The target was a cold shock domain-containing protein from a Desulfobacteraceae bacterium, and the binder was a minibinder of 86 residues. Cold shock domains are small β-barrels best known for binding single-stranded nucleic acids. Structures and outcomes alike were computed, and nothing described here was measured in a laboratory.

Target sequence: MMKGTVDSYSEQKGFGFIKQDDGEKTFFYRTSINMSGYRTLNIGDRVRFELKASVRGPEAIEVTKI

Starting binder sequence: SREEEILKKAYKIFLELMELYVNVPDNIESKEEKERAIKEFTKEFKKKIKELEKVVKKLEDKELARKLLNAAKELFEENKAALEAQ

Backbone model:
């Protein structure tokens, strides 16, 4: 279980970045945002997430606004 | 290991490439501003591809090195085309 802050996000482009609390950045796809309630993310939102290995490096999944 | 450290560097550069694209504003109304944004994006992306190439050349896994560099070049073409089409 990781926590961080949304650093960037584009709904049109379908992905964004989270700055983890430890200072590292990771990317996430729009499809990995947990879709309950009002399912949008804004820069500065606090999120929890998990890391998954991917061909492009670590990817954030199960991204949930907190 | 040395191979893992090289991969970490390559992945960091790949994240920076993705970040360049996501940070171009989505709906630039001015044609002049749009052209300037695409020019700046192209300049920075190509600079990062050169950095990636230098790093992946150090990988022992040459097939992986080729795949990573090709993926970055494909990403550039796709992102540039998407920016031009908006």
């Amino acid at each position: 279980m990781m926590k961080g802050t949304v650093d960037s996000y584009s709904e049109q482009k379908g992905f964004g970045f989270i700055k983890q609390d430890d200072g590292e950045k990771t990317f996430f796809y729009r499809t990995s945002i947990n879709m309950s309630g009002y399912r949008t993310l804004n820069i500065g939102d606090r999120v929890r997430f998990e890391l998954k290995a991917s061909v492009r490096g670590p990817e954030a999944i199960e991204v949930t606004k907190i | 290991s040395r191979e893992e450290e090289i991969l970490k560097k390559a992945y960091k550069i790949f994240l920076e490439l993705m970040e360049l694209y996501v940070n171009v504003p989505d709906n630039i109304e001015s044609k002049e501003e749009k052209e300037r944004a695409i020019k700046e994006f192209t300049k920075e992306f190509k600079k990062k591809i050169k950095e990636l190439e230098k790093v992946v050349k150090k990988l022992e896994d040459k097939e992986l090195a080729r795949k990573l560099l090709n993926a970055a070049k494909e990403l550039f073409e796709e992102n540039k085309a998407a920016l031009e089409a908006q």

In the modelled complex, the binder laid its first helix across a patch of exposed aromatic residues on the target. Leu15, Met18 and Val22 of the binder packed among the target's Phe15, Phe17 and Phe27, and binder Tyr21 covered target Lys13 and Phe15. Near the start of that helix, binder Tyr11 and Phe14 rested on the target's 54–58 loop, chiefly Arg56. Charge framed the greasy center: binder Glu19 formed a salt bridge with target Lys25, though it also sat near the like-charged Asp7. In the loop after the helix, binder Asp26 paired with target Lys13 and hydrogen-bonded to Ser10, while the backbone of binder Val24 hydrogen-bonded to Lys13. Each candidate below was compared with the working design, meaning the best version so far.

The first candidate carried A71S. Ala71, on the binder's third helix, had no steady contact with the target, although it lay near the 54–58 loop. The effect of A71S on target engagement was predicted to be an improvement, and the mutation was kept. Ser71 hydrogen-bonded to target Arg56, while binder Leu75 gained packing on Arg56 and binder Leu15 gained packing on Thr26. A small polar group facing an arginine was a plausible contributor, but the contacts gained elsewhere left its share unsettled.

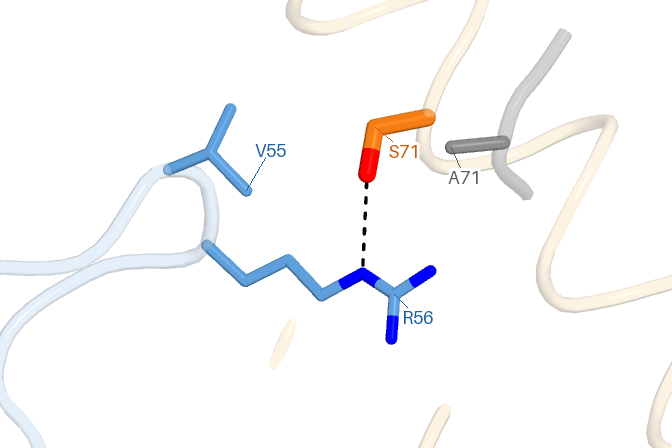
Close-up of A71S beside target Val55 and Arg56, with the old side chain in gray, the new one in orange and the target's residues in blue. Throughout, dashed lines are the polar contacts of just the one model drawn; the text counts only contacts that most of the models share.

The next candidate carried P25L. Pro25 sat in the binder's loop between Val24 and Asp26, and made only slight contact with target Lys13. The predicted verdict on P25L was much reduced binding, so Pro25 stayed. The model did not place Leu25 reliably, so no new contacts could be read. Proline is unusually rigid, and losing that rigidity between two contacting residues may have been the cost, but this was an inference the contacts could not confirm.

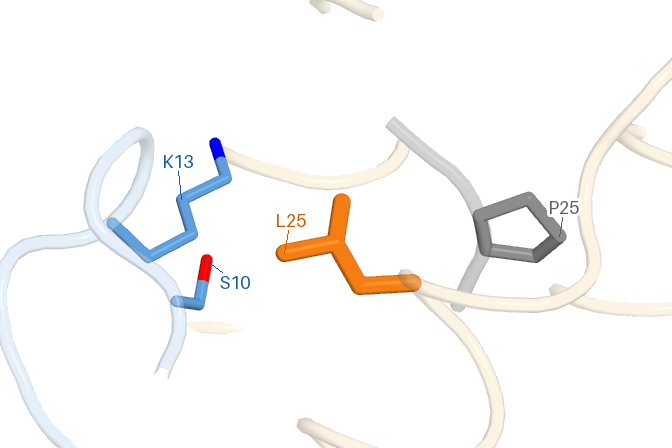
Close-up of P25L near target Ser10 and Lys13.

Y11I came next. In the working design, binder Tyr11 packed on Arg56, Gly57 and Pro58 of the target's loop. Y11I appeared to have no clear effect on predicted binding, and the working design was left unchanged. Ile11 only grazed Arg56 and Gly57, and the contacts of Phe14 and Ser71 with Arg56 disappeared, as did Leu15's with Thr26. Val22 gained packing on target Ser10. The contacts alone did not explain why so much loss cost so little; perhaps the tyrosine's bulk was contributing less than its contacts suggested.

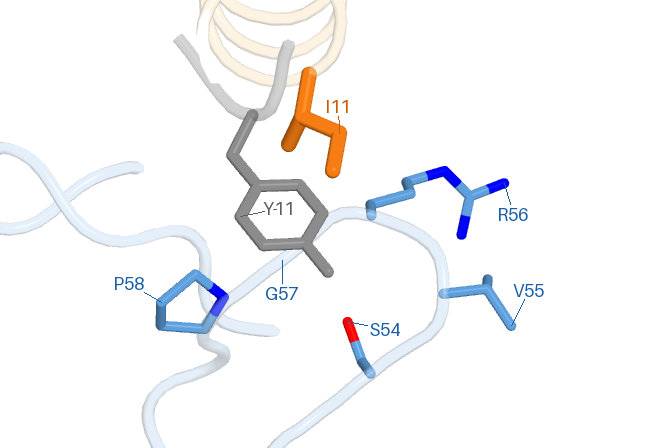
Close-up of Y11I against the target loop from Ser54 to Pro58.

M18V tested the middle of the first helix, where binder Met18 packed on Phe15, Phe17 and Phe27 of the target. The mutation was predicted to strongly disfavor complex formation, and Met18 was retained. Val18 had no reliably modelled position, so its contacts could not be compared. Valine is shorter than methionine, and a likely reason was that it could not fill the space among the three phenylalanines.

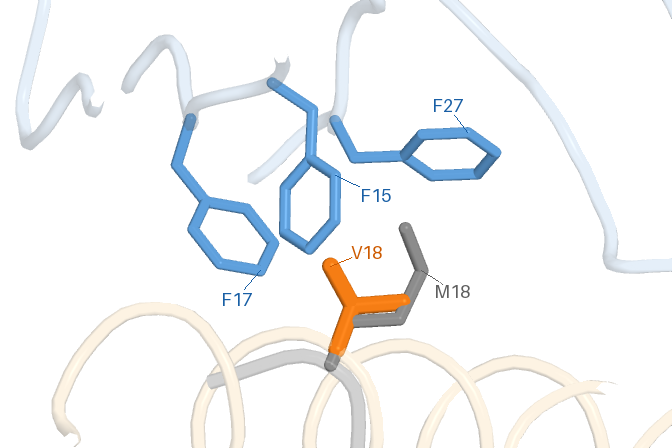
Close-up of M18V among target Phe15, Phe17 and Phe27.

M18K then kept the length at that position but introduced a positive charge in place of the methionine that touched all three phenylalanines. With M18K adopted, the binder was predicted to bind the target more loosely, and the mutation was dropped. Lys18 still packed on Phe15, Phe17 and Phe27, but its charge came close to that of target Arg56. Reach was therefore not enough; placing a charge in a greasy site near a like-charged residue was the probable problem.

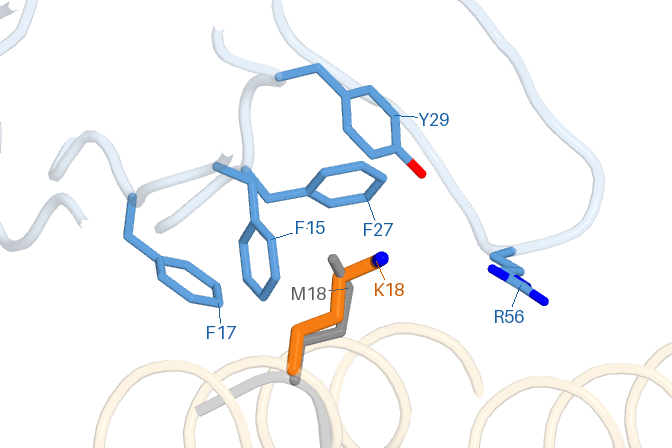
Close-up of M18K with target Phe15, Phe17, Phe27, Tyr29 and Arg56.

L68F turned to the third helix, where binder Leu68 lightly touched target Val55. The binder bearing L68F was expected to stick to the target less well than the working design did, so leucine was kept. Phe68 held no steady contact with the target. Tyr11 also lost its packing on Pro58, Leu15 its contact with Thr26, and Ser71 its hydrogen bond to Arg56. The larger ring may have fitted poorly at this edge and disturbed its neighbors.

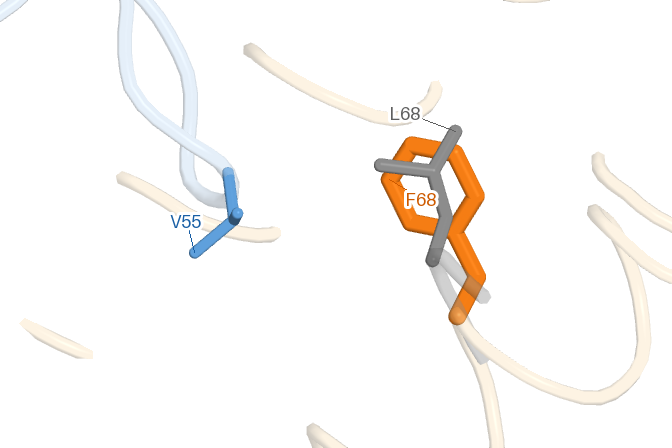
Close-up of L68F near target Val55.

Y11H returned to the position at the target's loop, where Tyr11 still packed on Arg56, Gly57 and Pro58. The effect on target engagement was predicted to be an improvement, and Y11H joined A71S in the working design. The side chain of His11 hydrogen-bonded to the backbone of target Val55 while still packing on Arg56 and Gly57; the contact with Pro58 was gone. A smaller, polar aromatic ring that could both pack and hydrogen-bond offered a reasonable explanation.

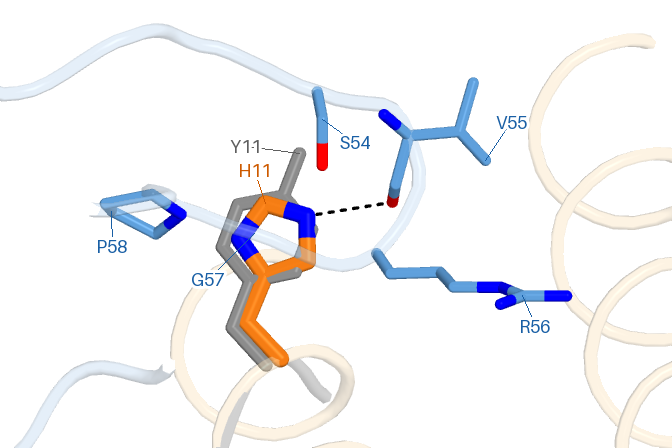
Close-up of Y11H against the target loop from Ser54 to Pro58.

L75Y changed a residue of the third helix that packed on target Arg56. The modelled verdict was reduced binding, and Leu75 remained. Tyr75 still packed on Arg56, while Leu15 lost its contact with Thr26. Since the local contact survived, the contacts did not fully account for the decline; the added bulk and polarity of tyrosine may have suited this edge less well.

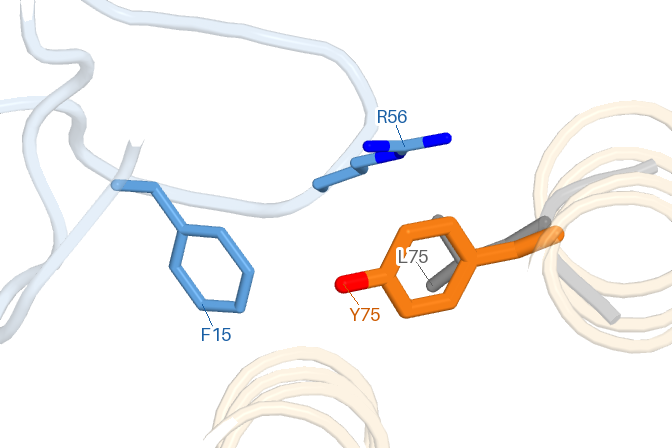
Close-up of L75Y beside target Phe15 and Arg56.

Y21E replaced an aromatic residue near the end of the first helix, where binder Tyr21 packed on target Lys13 and Phe15. Y21E appeared to impair predicted binding severely, and it was rejected. Glu21 still touched both residues, and its backbone hydrogen-bonded to Lys13, but Asp26 lost its hydrogen bond to Ser10 and Leu75 its packing on Arg56. A negative charge near Lys13 evidently did not compensate in the model. The likely cost was the loss of an aromatic ring beside Phe15.

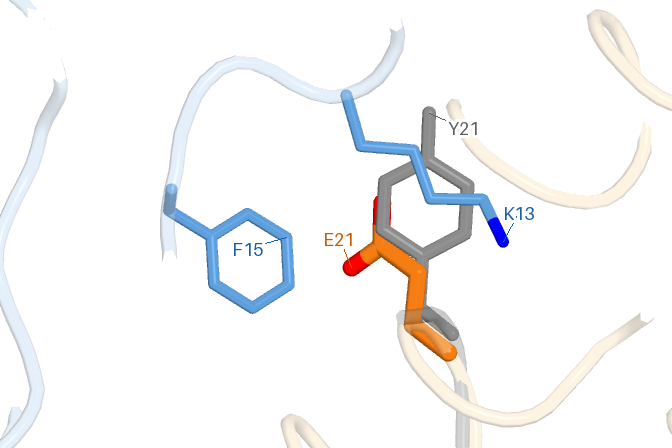
Close-up of Y21E with target Lys13 and Phe15.

S71G removed the side chain that had been hydrogen-bonding to target Arg56. The mutation was predicted to leave complex formation essentially unaffected, and Ser71 stayed in the working design. Gly71 barely reached Arg56, and packing by Leu75 on Arg56 and by Leu15 on Thr26 also disappeared. The contacts did not explain the near-even result, which suggested that the serine's hydrogen bond was worth little by itself, at least in this version of the binder.

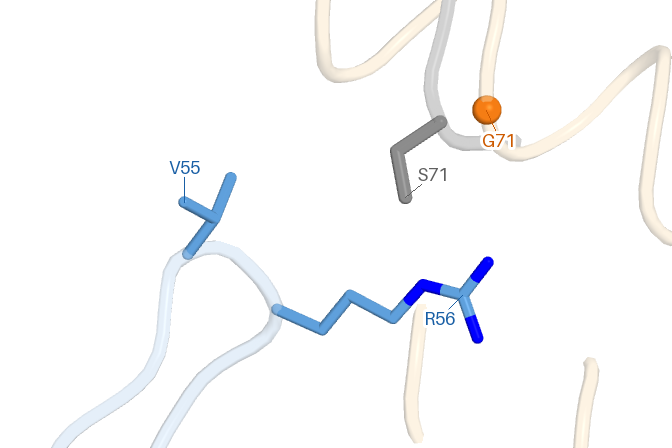
Close-up of S71G near target Val55 and Arg56.

Y21Q offered an uncharged polar side chain at the position where Tyr21 packed on Lys13 and Phe15. With Y21Q in place, the binder was predicted to hold the target more loosely, so the tyrosine was kept again. Gln21 touched the same two residues and its backbone hydrogen-bonded to Lys13, while Leu15 lost contact with Thr26. As with glutamate, the missing aromatic ring was the simplest explanation, since neither replacement could offer Phe15 the same broad, greasy face.

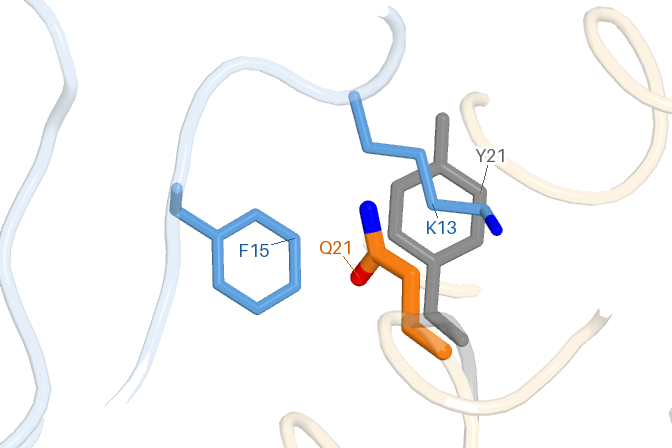
Close-up of Y21Q with target Lys13 and Phe15.

V22A trimmed a first-helix residue that packed on target Phe15 and Phe17. The binder bearing V22A was predicted to stick to the target better than the working design did, and the mutation was carried forward. Ala22 packed on Phe15 alone. Leu15 lost its contact with Thr26, and Glu19 no longer sat close to the like-charged Asp7. Fewer packing contacts did not explain a gain; a smaller side chain may have relieved crowding, but that remained a guess.

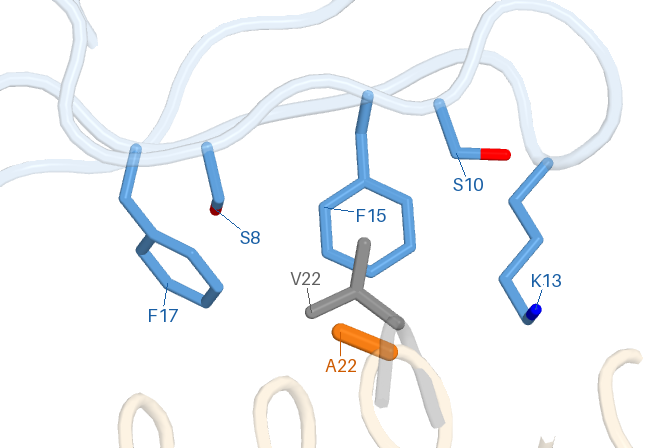
Close-up of V22A near target Ser8, Ser10, Lys13, Phe15 and Phe17.

E19L replaced the binder residue that packed on target Phe17 and formed a salt bridge with Lys25. The effect on target engagement was predicted to be a reduction, and Glu19 was retained. Leu19 kept the packing on Phe17 but could not pair with Lys25. The lost charge pairing was the likely reason, with the extra greasiness of leucine apparently failing to make up for it.

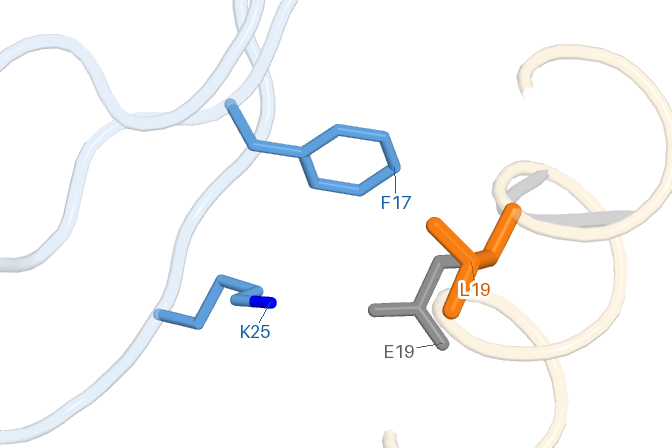
Close-up of E19L with target Phe17 and Lys25.

L75M tried another flexible, greasy side chain where Leu75 packed on target Arg56. The predicted verdict was essentially unchanged binding, and the leucine was left in place. Met75 also packed on Arg56. The two residues are similar in size and both nonpolar, which probably explained why one could stand in for the other.

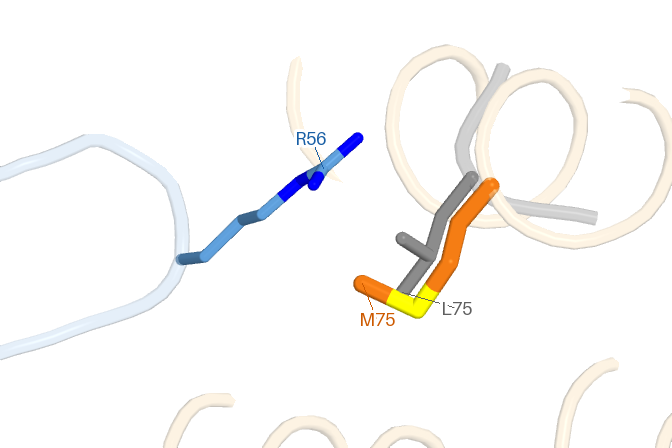
Close-up of L75M beside target Arg56.

L15D placed a negative charge in the first helix, where binder Leu15 packed on target Phe17 and Phe27. L15D appeared to impair predicted binding, and it was not adopted. Asp15 touched Phe17 but no longer packed on Phe27, and Asp26 lost its hydrogen bond to Ser10. A short, charged side chain was probably a poor partner for these aromatic residues.

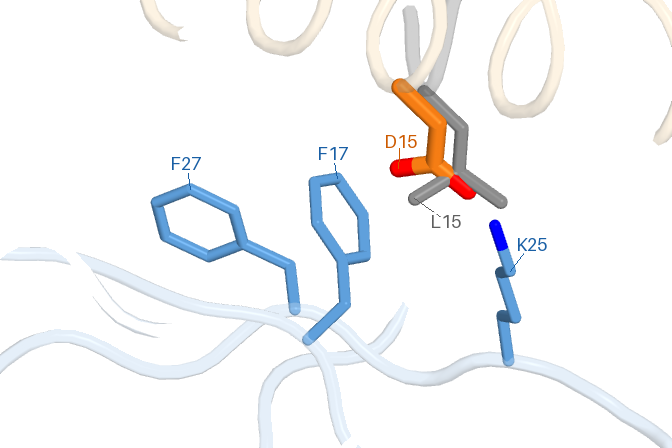
Close-up of L15D near target Phe17, Lys25 and Phe27.

Q86N shortened the binder's last residue, whose glutamine hydrogen-bonded to target Gln12. The mutation was predicted to leave complex formation about as favorable as before, and Gln86 was kept. Asn86 also hydrogen-bonded to Gln12. The two side chains carry the same kind of polar group, a likely reason for the similar result.

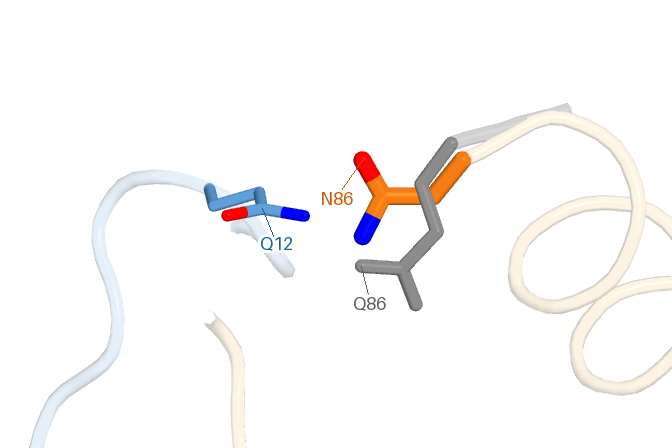
Close-up of Q86N near target Gln12.

The overall best was therefore the working design carrying A71S, Y11H and V22A, predicted to bind far better than the starting design.

Final binder sequence: SREEEILKKAHKIFLELMELYANVPDNIESKEEKERAIKEFTKEFKKKIKELEKVVKKLEDKELARKLLNSAKELFEENKAALEAQ

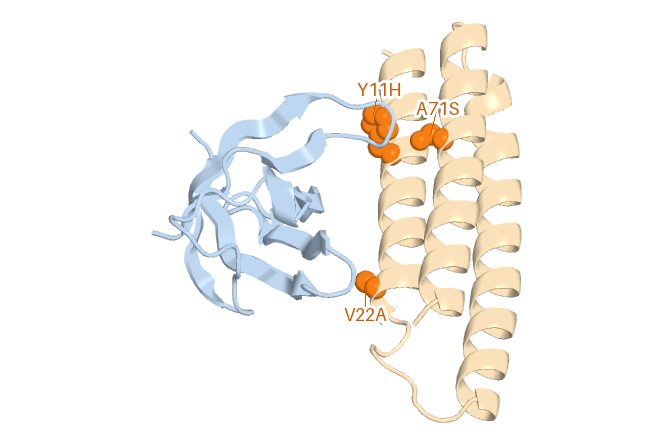
The whole final complex, with the target in pale blue, the binder in pale orange and the side chains that differ from the start shown as orange spheres.

Taken together, the predictions favored a binder that met this target with a greasy helix face bordered by well-placed polar groups. The center belonged to Leu15 and Met18, facing Phe15, Phe17 and Phe27. Position 18 called for a long, uncharged, nonpolar side chain: valine and lysine both fared worse. Position 15 favored leucine over aspartate. Position 21 favored an aromatic residue beside Phe15, since glutamate and glutamine lost ground despite keeping contact. At position 22, small alanine was preferred to valine, for reasons the contacts left open.

Around that center, Glu19 was best kept to pair with Lys25. Position 11 favored histidine, which could pack on the 54–58 loop and hydrogen-bond to its backbone; tyrosine and isoleucine were about level behind it. On the third helix, leucine was favored over phenylalanine at position 68, while position 75 accepted leucine or methionine but not tyrosine. Serine at position 71 was predicted to help when it replaced alanine, yet glycine later did about as well, so the value of its hydrogen bond stayed doubtful. In the loop, Pro25 was best left alone, and position 86 tolerated either glutamine or asparagine. The main things to avoid were charge among the phenylalanines, positive charge near Arg56, and the assumption that more contacts always meant stronger predicted binding.